Mutating a nanobody against a DUF2591 domain-containing protein

Target, a DUF2591 domain-containing protein from Rhodocyclales: MRVTSLEGALLDFWVAKSESLKLLPEIPDAGQPHVNGSGCWHPDTYHPSSDWSQGGAIIADDWYAIEDALIEWFGLNWPFIKAITDTPLKWLMRAYVKTKFGDEVEDVEGLLPGQ

Starting nanobody, numbered sequentially along the chain like the target: QVQLVESGGGLVQAGGSLRLSCAVSGRTDSIKAAGWFRQAPGKEREFVAGIFWAAGYPYVADSAKGRFTISRDNAKNSVYLQMDSLKPEDTALYYCAANTEFYYYNYFSPDYYDYWGQGTQVTVSS

This is the structural model for those sequences.
């Protein structure tokens, strides 16, 4: 699955996985995601892709890596792309996931009900 | 060096569908964006659709939104333009284009693209 296609709870899950790698860098795929300050990921409480109070801290900590990911995807003109400027938090969180997992991630069975 | 070869053009009735293909060869690891332009007789080349290569993310001209879909094949280094609900106004010579550097230019402009195919004709009859 392309990281540029992630949204909603699935994007939030991969953001949590990315945070787990930052906290536990010697364990590259640490099973259940661990979020900063809350232990385990939970879809009802962790929404960094839609809640600026959660996503903003990630952006502040990792801005240069996030910017580099966007430049790699779209070039230096990325701030002028309407799709990005219409939903900026979503794209910044996608870019954060790219900084840890690259352009594609594995499909997560059971996270997407009815899939 | 990047080489582009279009295929899939032809004659189709209004309301019909057609799929254009662009085979990309050469230094394909250096591609940053690819897309489709068209030129009707007596008119300027106009942008139809493009895709950011690494992102796999499409951008589409307003005239094509909802009717045309651009995609790429990860395995074959190919770019596709699926054209649905075709109209006589879509009759044109369709060009595949690509670049290997991000520019500060408008990516809807032909000037953004360094490499071009020879074109494939699409003719939509009434």
């Amino acid at each position: 699955m392309r990281v540029t296609s992630l949204e909603g709870a699935l994007l939030d899950f991969w953001v949590a996985k990315s945070e787990s790698l930052k906290l536990l860098p010697e364990i590259p795929d640490a099973g259940q995601p661990h979020v900063n300050g809350s232990g385990c990921w939970h879809p009802d409480t962790y929404h960094p892709s839609s809640d600026w109070s959660q996503g903003g801290a990630i952006i502040a900590d990792d801005w240069y890596a996030i910017e580099d990911a966007l430049i790699e995807w779209f070039g230096l003109n990325w701030p002028f792309i309407k799709a990005i400027t219409d939903t900026p938090l979503k794209w910044l969180m996608r870019a954060y996931v790219k900084t840890k997992f690259g352009d594609e991630v594995e499909d997560v069975e059971g996270l997407l009900p009815g899939q | 060096q990047v080489q582009l070869v279009e295929s899939g053009g032809g004659l189709v009735q209004a309301g019909g569908s057609l799929r254009l293909s662009c085979a990309v060869s050469g230094r394909t690891d250096s591609i940053k964006a690819a897309g489709w332009f068209r030129q009707a007789p007596g008119k300027e080349r106009e942008f139809v659709a493009g895709i950011f290569w690494a992102a796999g993310y499409p951008y589409v001209a307003d005239s094509a939104k909802g009717r045309f879909t651009i995609s790429r094949d990860n395995a074959k280094n190919s770019v596709y333009l699926q054209m649905d609900s075709l109209k006589p106004e879509d009759t044109a010579l369709y060009y595949c284009a690509a670049n290997t550097e991000f520019y500060y230019y408008n990516y809807f402009s032909p000037d953004y693209y360094d490499y071009w195919g020879q074109g494939t004709q699409v003719t939509v009859s009434s």

None of these binders was made or tested, and all structures and binding effects are predictions.

What happens when the starting binder takes F52S, Y57Q and F102L together? In CDR2, its F52 rests against target F74 and I81, and its Y57 against target F74, A83 and W91. In CDR3, its F102 lies on target F74 and G75.

Prediction: The design ranks far lower than the start, which remains the running best. The calculation finds no reliable placement for it. All three original rings meet target F74, so the likely cost is the loss of an aromatic cluster, though no single mutation can be blamed.

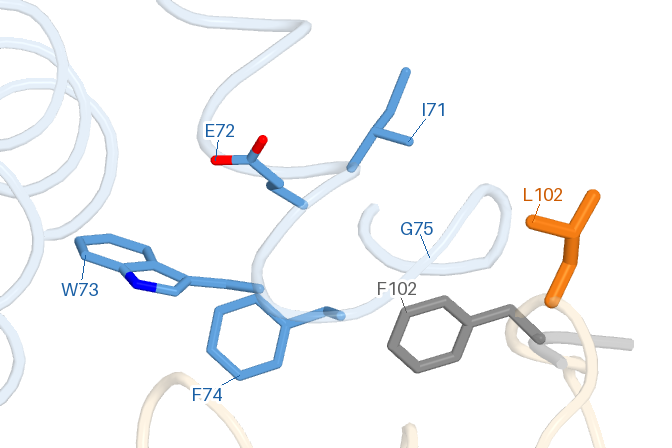
Binder F102L, laid onto the earlier pose near target I71 to G75, with the old side chain gray, the new one orange and target residues blue. The close-ups each come from a single predicted structure, whose polar contacts are dashed; some don't hold up in repeat predictions, and the text doesn't count them.

What does Y57F do alone? It removes the hydroxyl from the binder ring that contacts target F74, A83 and W91.

Prediction: This design scores below the running best, and its position on the target is uncertain. Phenylalanine should suit such nonpolar neighbors, and the tyrosine has no identified hydrogen bond to lose, so the contacts do not explain the drop.

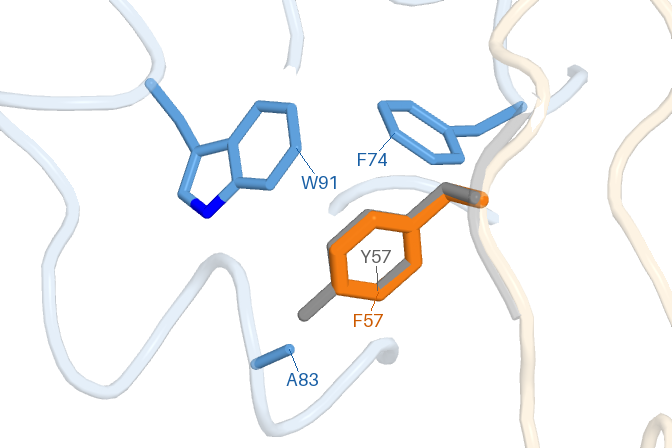
Binder Y57F with target F74, A83 and W91.

How does Y105L in CDR3 fare? The binder's tyrosine only grazes N77, in a target loop.

Prediction: The ranking is about level, and the mutation is not kept. The backbone of binder L105 forms a hydrogen bond with target N77, while one between binder framework residue N74 and target R2 disappears. These changes may offset each other, and the ring at 105 seems to contribute little.

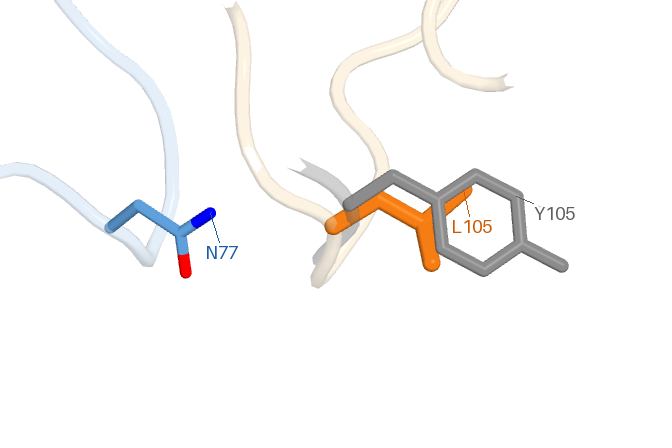
Binder Y105L beside target N77.

What about Y104L, next door? This binder tyrosine leans against target L76.

Prediction: The calculation disfavors the design and cannot place it with confidence. Leucine keeps the site hydrophobic, but its branched shape may fit less well than the flat ring. Without a dependable structure, that is only a guess.

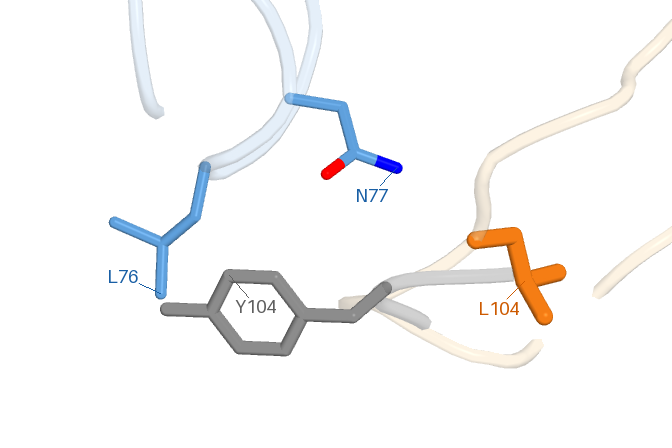
Binder Y104L with target L76 and N77.

What follows from combining A55T, F102S and Y103L? Binder A55 sits against target W73 and F74, and its backbone hydrogen-bonds to target T4. Binder F102 covers target F74 and G75, while binder Y103 just brushes target N77.

Prediction: Predicted affinity falls sharply, and no trustworthy pose emerges. Threonine may crowd a site where alanine fits snugly, and serine gives up most of the nonpolar surface at 102. The effects cannot be separated here.

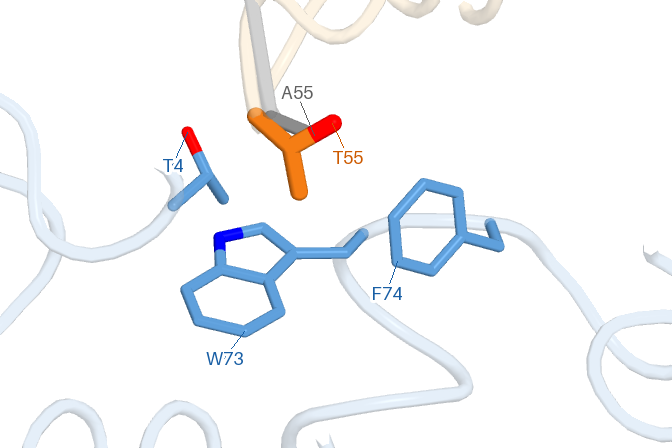
Binder A55T, laid onto the earlier pose, with target T4, W73 and F74.

How does the binder respond to G56A, Y57P and Y104M? Its G56 lightly touches target R2, its Y57 meets target F74, A83 and W91, and its Y104 lies against target L76.

Prediction: The design is far inferior by the score, with no settled binding geometry. Two contacting rings are gone. Replacing a glycine and adding a proline right beside it also restricts the backbone, which could reshape CDR2.

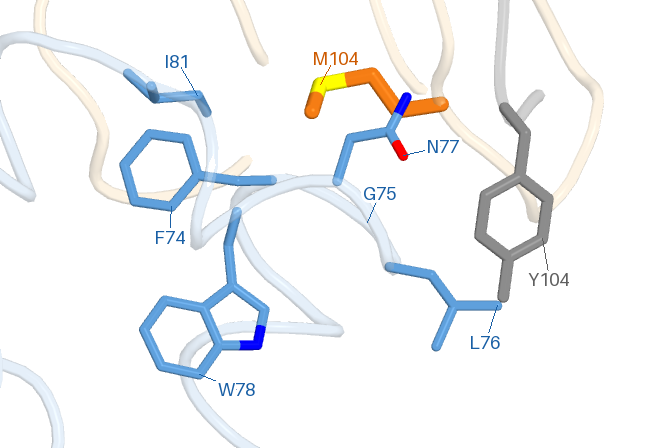
Binder Y104M, laid onto the earlier pose, with target F74 to W78 and I81.

What is the effect of F52L, Y57Q and F102G? The three original binder rings share target F74, and also reach target I81 (from F52), A83 and W91 (from Y57) and G75 (from F102).

Prediction: It scores far below the running best and cannot be positioned reliably. As in the first design, all three rings are removed at once. Keeping a hydrophobic leucine at 52 does not appear to make up for that.

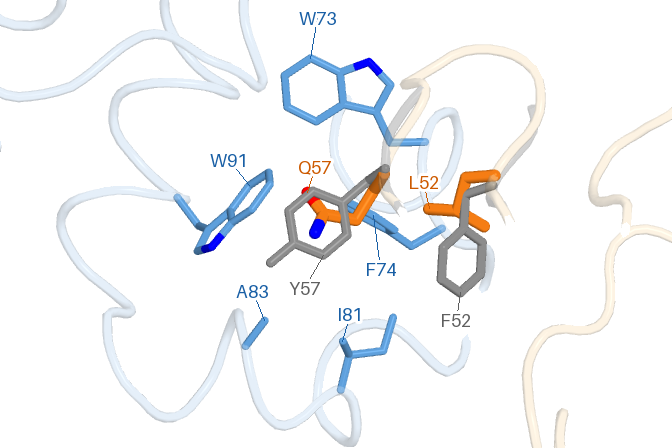
Binder Y57Q and F52L, laid onto the earlier pose, with target W73, F74, I81, A83 and W91.

What does A54Y do in CDR2? The binder's alanine makes only glancing contact with target E72, W73 and D103.

Prediction: The calculation strongly disfavors it, and the complex is poorly defined. Light contact need not mean spare room. A tyrosine may be too large to fit here without displacing the loop.

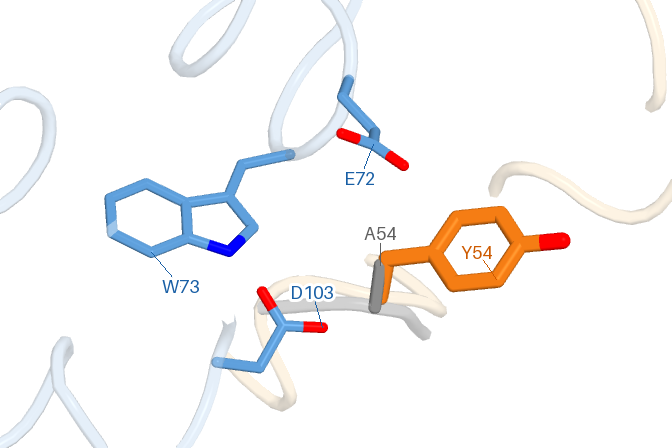
Binder A54Y with target E72, W73 and D103.

What happens with G56D, Y57F and Y104A together? Binder G56 is at the edge of target R2, binder Y57 contacts target F74, A83 and W91, and binder Y104 rests on target L76.

Prediction: The design ranks higher and becomes the running best, carrying all three mutations forward. Binder F57 keeps the tyrosine's partners. Binder A104 gives up target L76 and grazes target N77, and the hydrogen bond from binder N74 to target R2 is lost.

Binder D56 only skims target R2 in this model, but its negative charge could complement the arginine. The small A104 might also let CDR3 settle differently. Neither is tested alone, and Y57F by itself scored lower, so the gain belongs to the combination.

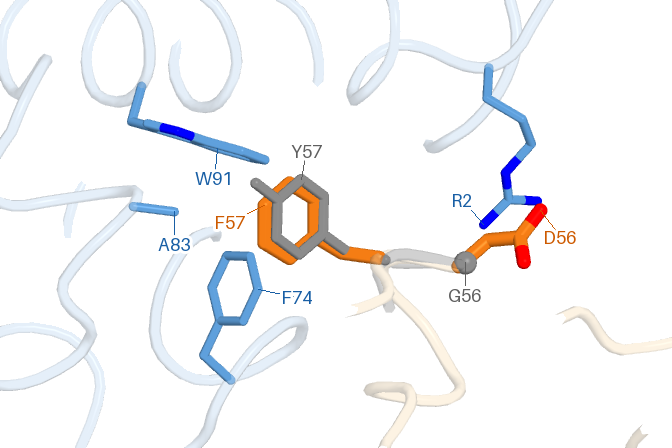
Binder Y57F and G56D with target R2, F74, A83 and W91.

How does F102W fare on this new background? The binder's phenylalanine lies over target F74 and G75.

Prediction: Predicted affinity rises, and W102 joins the running best. The tryptophan keeps those contacts and extends to target W73, although binder Y107 loosens its contact with target I81. The broader ring probably covers more of the aromatic end of this target helix. Tryptophan also has a ring NH, and later models show W102 hydrogen-bonding to the backbone of target I71.

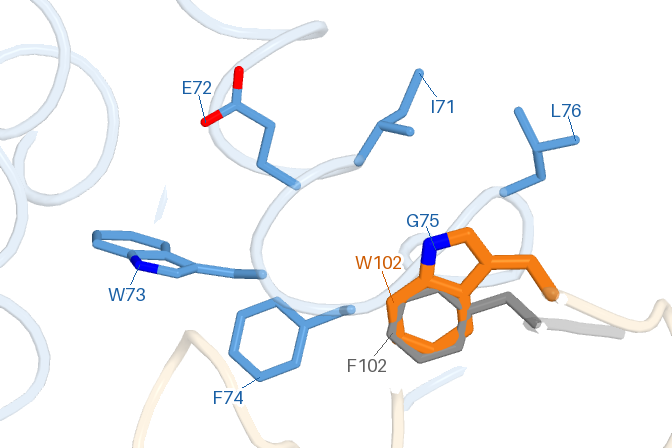
Binder F102W with target I71 to L76.

What comes of F52L, D56E and Y105D? Binder F52 spans target F74 and I81. As the running best is now modelled, binder D56 lies against target R2 and forms a salt bridge with it, and the backbone of binder Y105 hydrogen-bonds to target N77.

Prediction: The design ranks far lower. Binder E56 preserves the salt bridge and binder D105 the backbone bond, but binder L52 holds only target F74. Losing target I81 is the visible difference and a plausible cause, although the longer acid at 56 or the new charge at 105 could contribute.

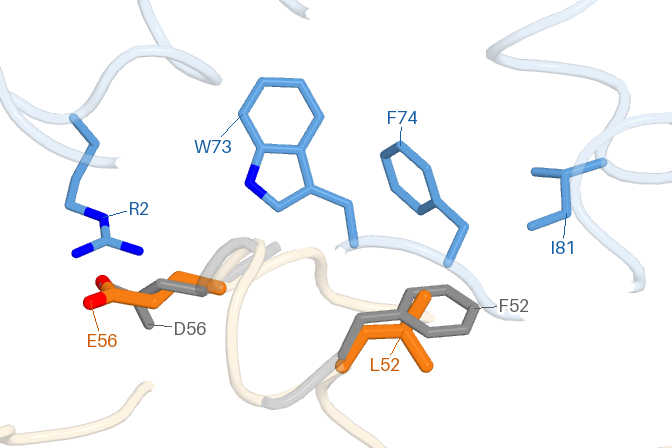
Binder F52L and D56E with target R2, W73, F74 and I81.

What does F108G do? This phenylalanine in the binder's CDR3 has no consistent contact with the target.

Prediction: The calculation favors the design, and G108 is carried into the running best. The glycine does not engage the target either, so contacts do not account for the gain. Removing a bulky ring and freeing the backbone may help CDR3 adopt a suitable shape.

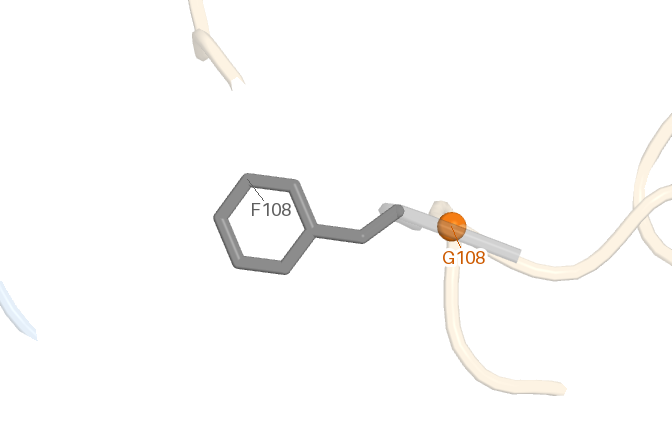
Binder F108G, with no target residue close enough to be drawn.

How do A54R, W102G and Y103P fare together? The backbone of binder A54 now hydrogen-bonds to target R2. Binder W102 covers target W73, F74 and G75 and bonds to the backbone of target I71, while binder Y103 brushes target N77.

Prediction: The design is far inferior by the score. Binder R54 lies against target E72 and W73 and forms a salt bridge with E72, but it comes near the like-charged target K98 and loses the bond to target R2. Binder G102 merely grazes target N77, and binder F57 loses target F74.

CDR3 also rearranges. The backbone bonds to target N77 from binder A104 and Y105 give way to one from binder P103, while binder Y105 settles against target N77 and F80, and binder Y107 against target I81. These new contacts seem a poor exchange for the aromatic packing around target F74.

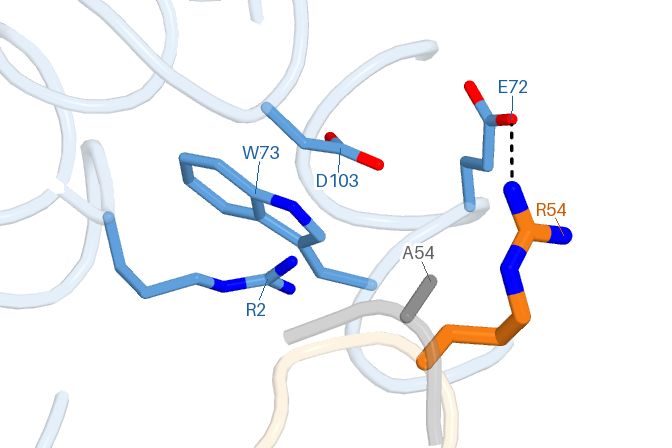
Binder A54R with target R2, E72, W73 and D103.

What about Y107K? In the running best, this binder tyrosine has only a faint contact with target I81.

Prediction: The score is essentially unchanged, and the mutation is not kept. The lysine finds no lasting partner on the target. Position 107 appears peripheral in this design, with little to lose.

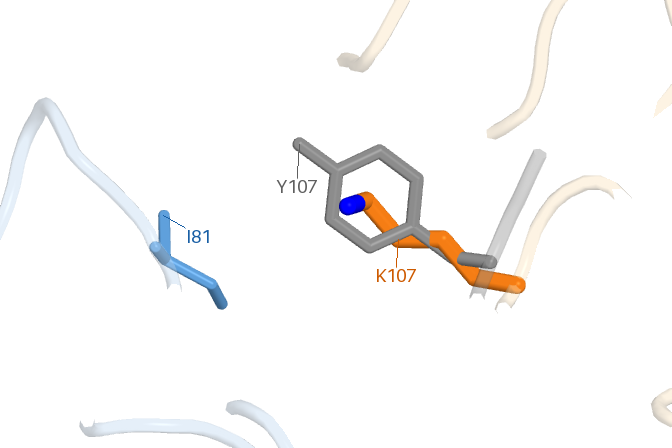
Binder Y107K near target I81.

What does F52M do alone? The binder's phenylalanine bridges target F74 and I81.

Prediction: Predicted affinity falls steeply. Methionine keeps target F74 but loses target I81, just as leucine did. This mutation isolates position 52 and suggests that hydrophobicity is not enough: the broad, rigid ring seems necessary to reach both residues.

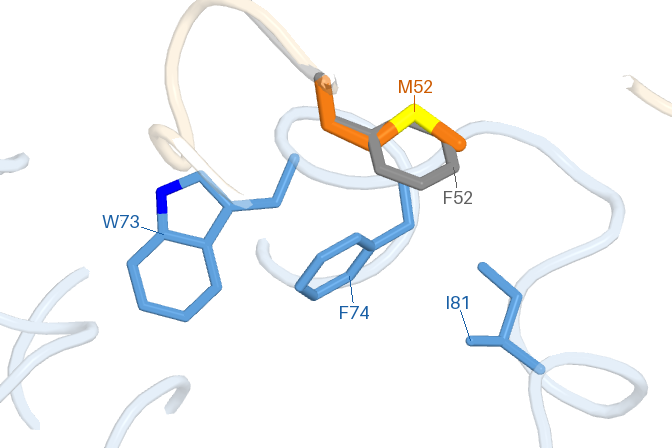
Binder F52M with target W73, F74 and I81.

The best design overall carries G56D, Y57F, F102W, Y104A and F108G. It ranks far higher than the start, and its predicted interface is moderately confident.

Final nanobody: QVQLVESGGGLVQAGGSLRLSCAVSGRTDSIKAAGWFRQAPGKEREFVAGIFWAADFPYVADSAKGRFTISRDNAKNSVYLQMDSLKPEDTALYYCAANTEWYAYNYGSPDYYDYWGQGTQVTVSS

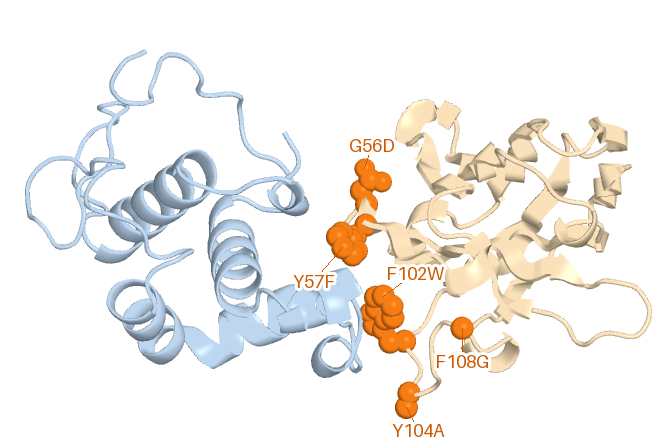
The whole final complex, with the target pale blue, the binder pale orange and the side chains that differ from the start as orange spheres.

Against this target, the predictions favor aromatic rings gathered around target F74. Binder position 52 does best as phenylalanine, reaching target I81 as well. Position 57 keeps a ring against target F74, A83 and W91, though phenylalanine is not shown to beat tyrosine. At 102, tryptophan is favored over phenylalanine, adding target W73 and a hydrogen bond to the backbone of target I71.

Around that core, the favored design has alanines at binder positions 54 and 55, whose backbones bond to target R2 and T4. Its D56 lies against target R2, although the salt bridge appears in only some models. The backbones of binder A104 and Y105 bond to target N77, and glycine is favored over phenylalanine at 108, away from the target. Leucine at 105 and lysine at 107 make little difference. The predictions argue against bulky side chains at 54 and against replacing the rings at 52, 57 and 102 with small, polar or aliphatic residues, with the clearest evidence at 52.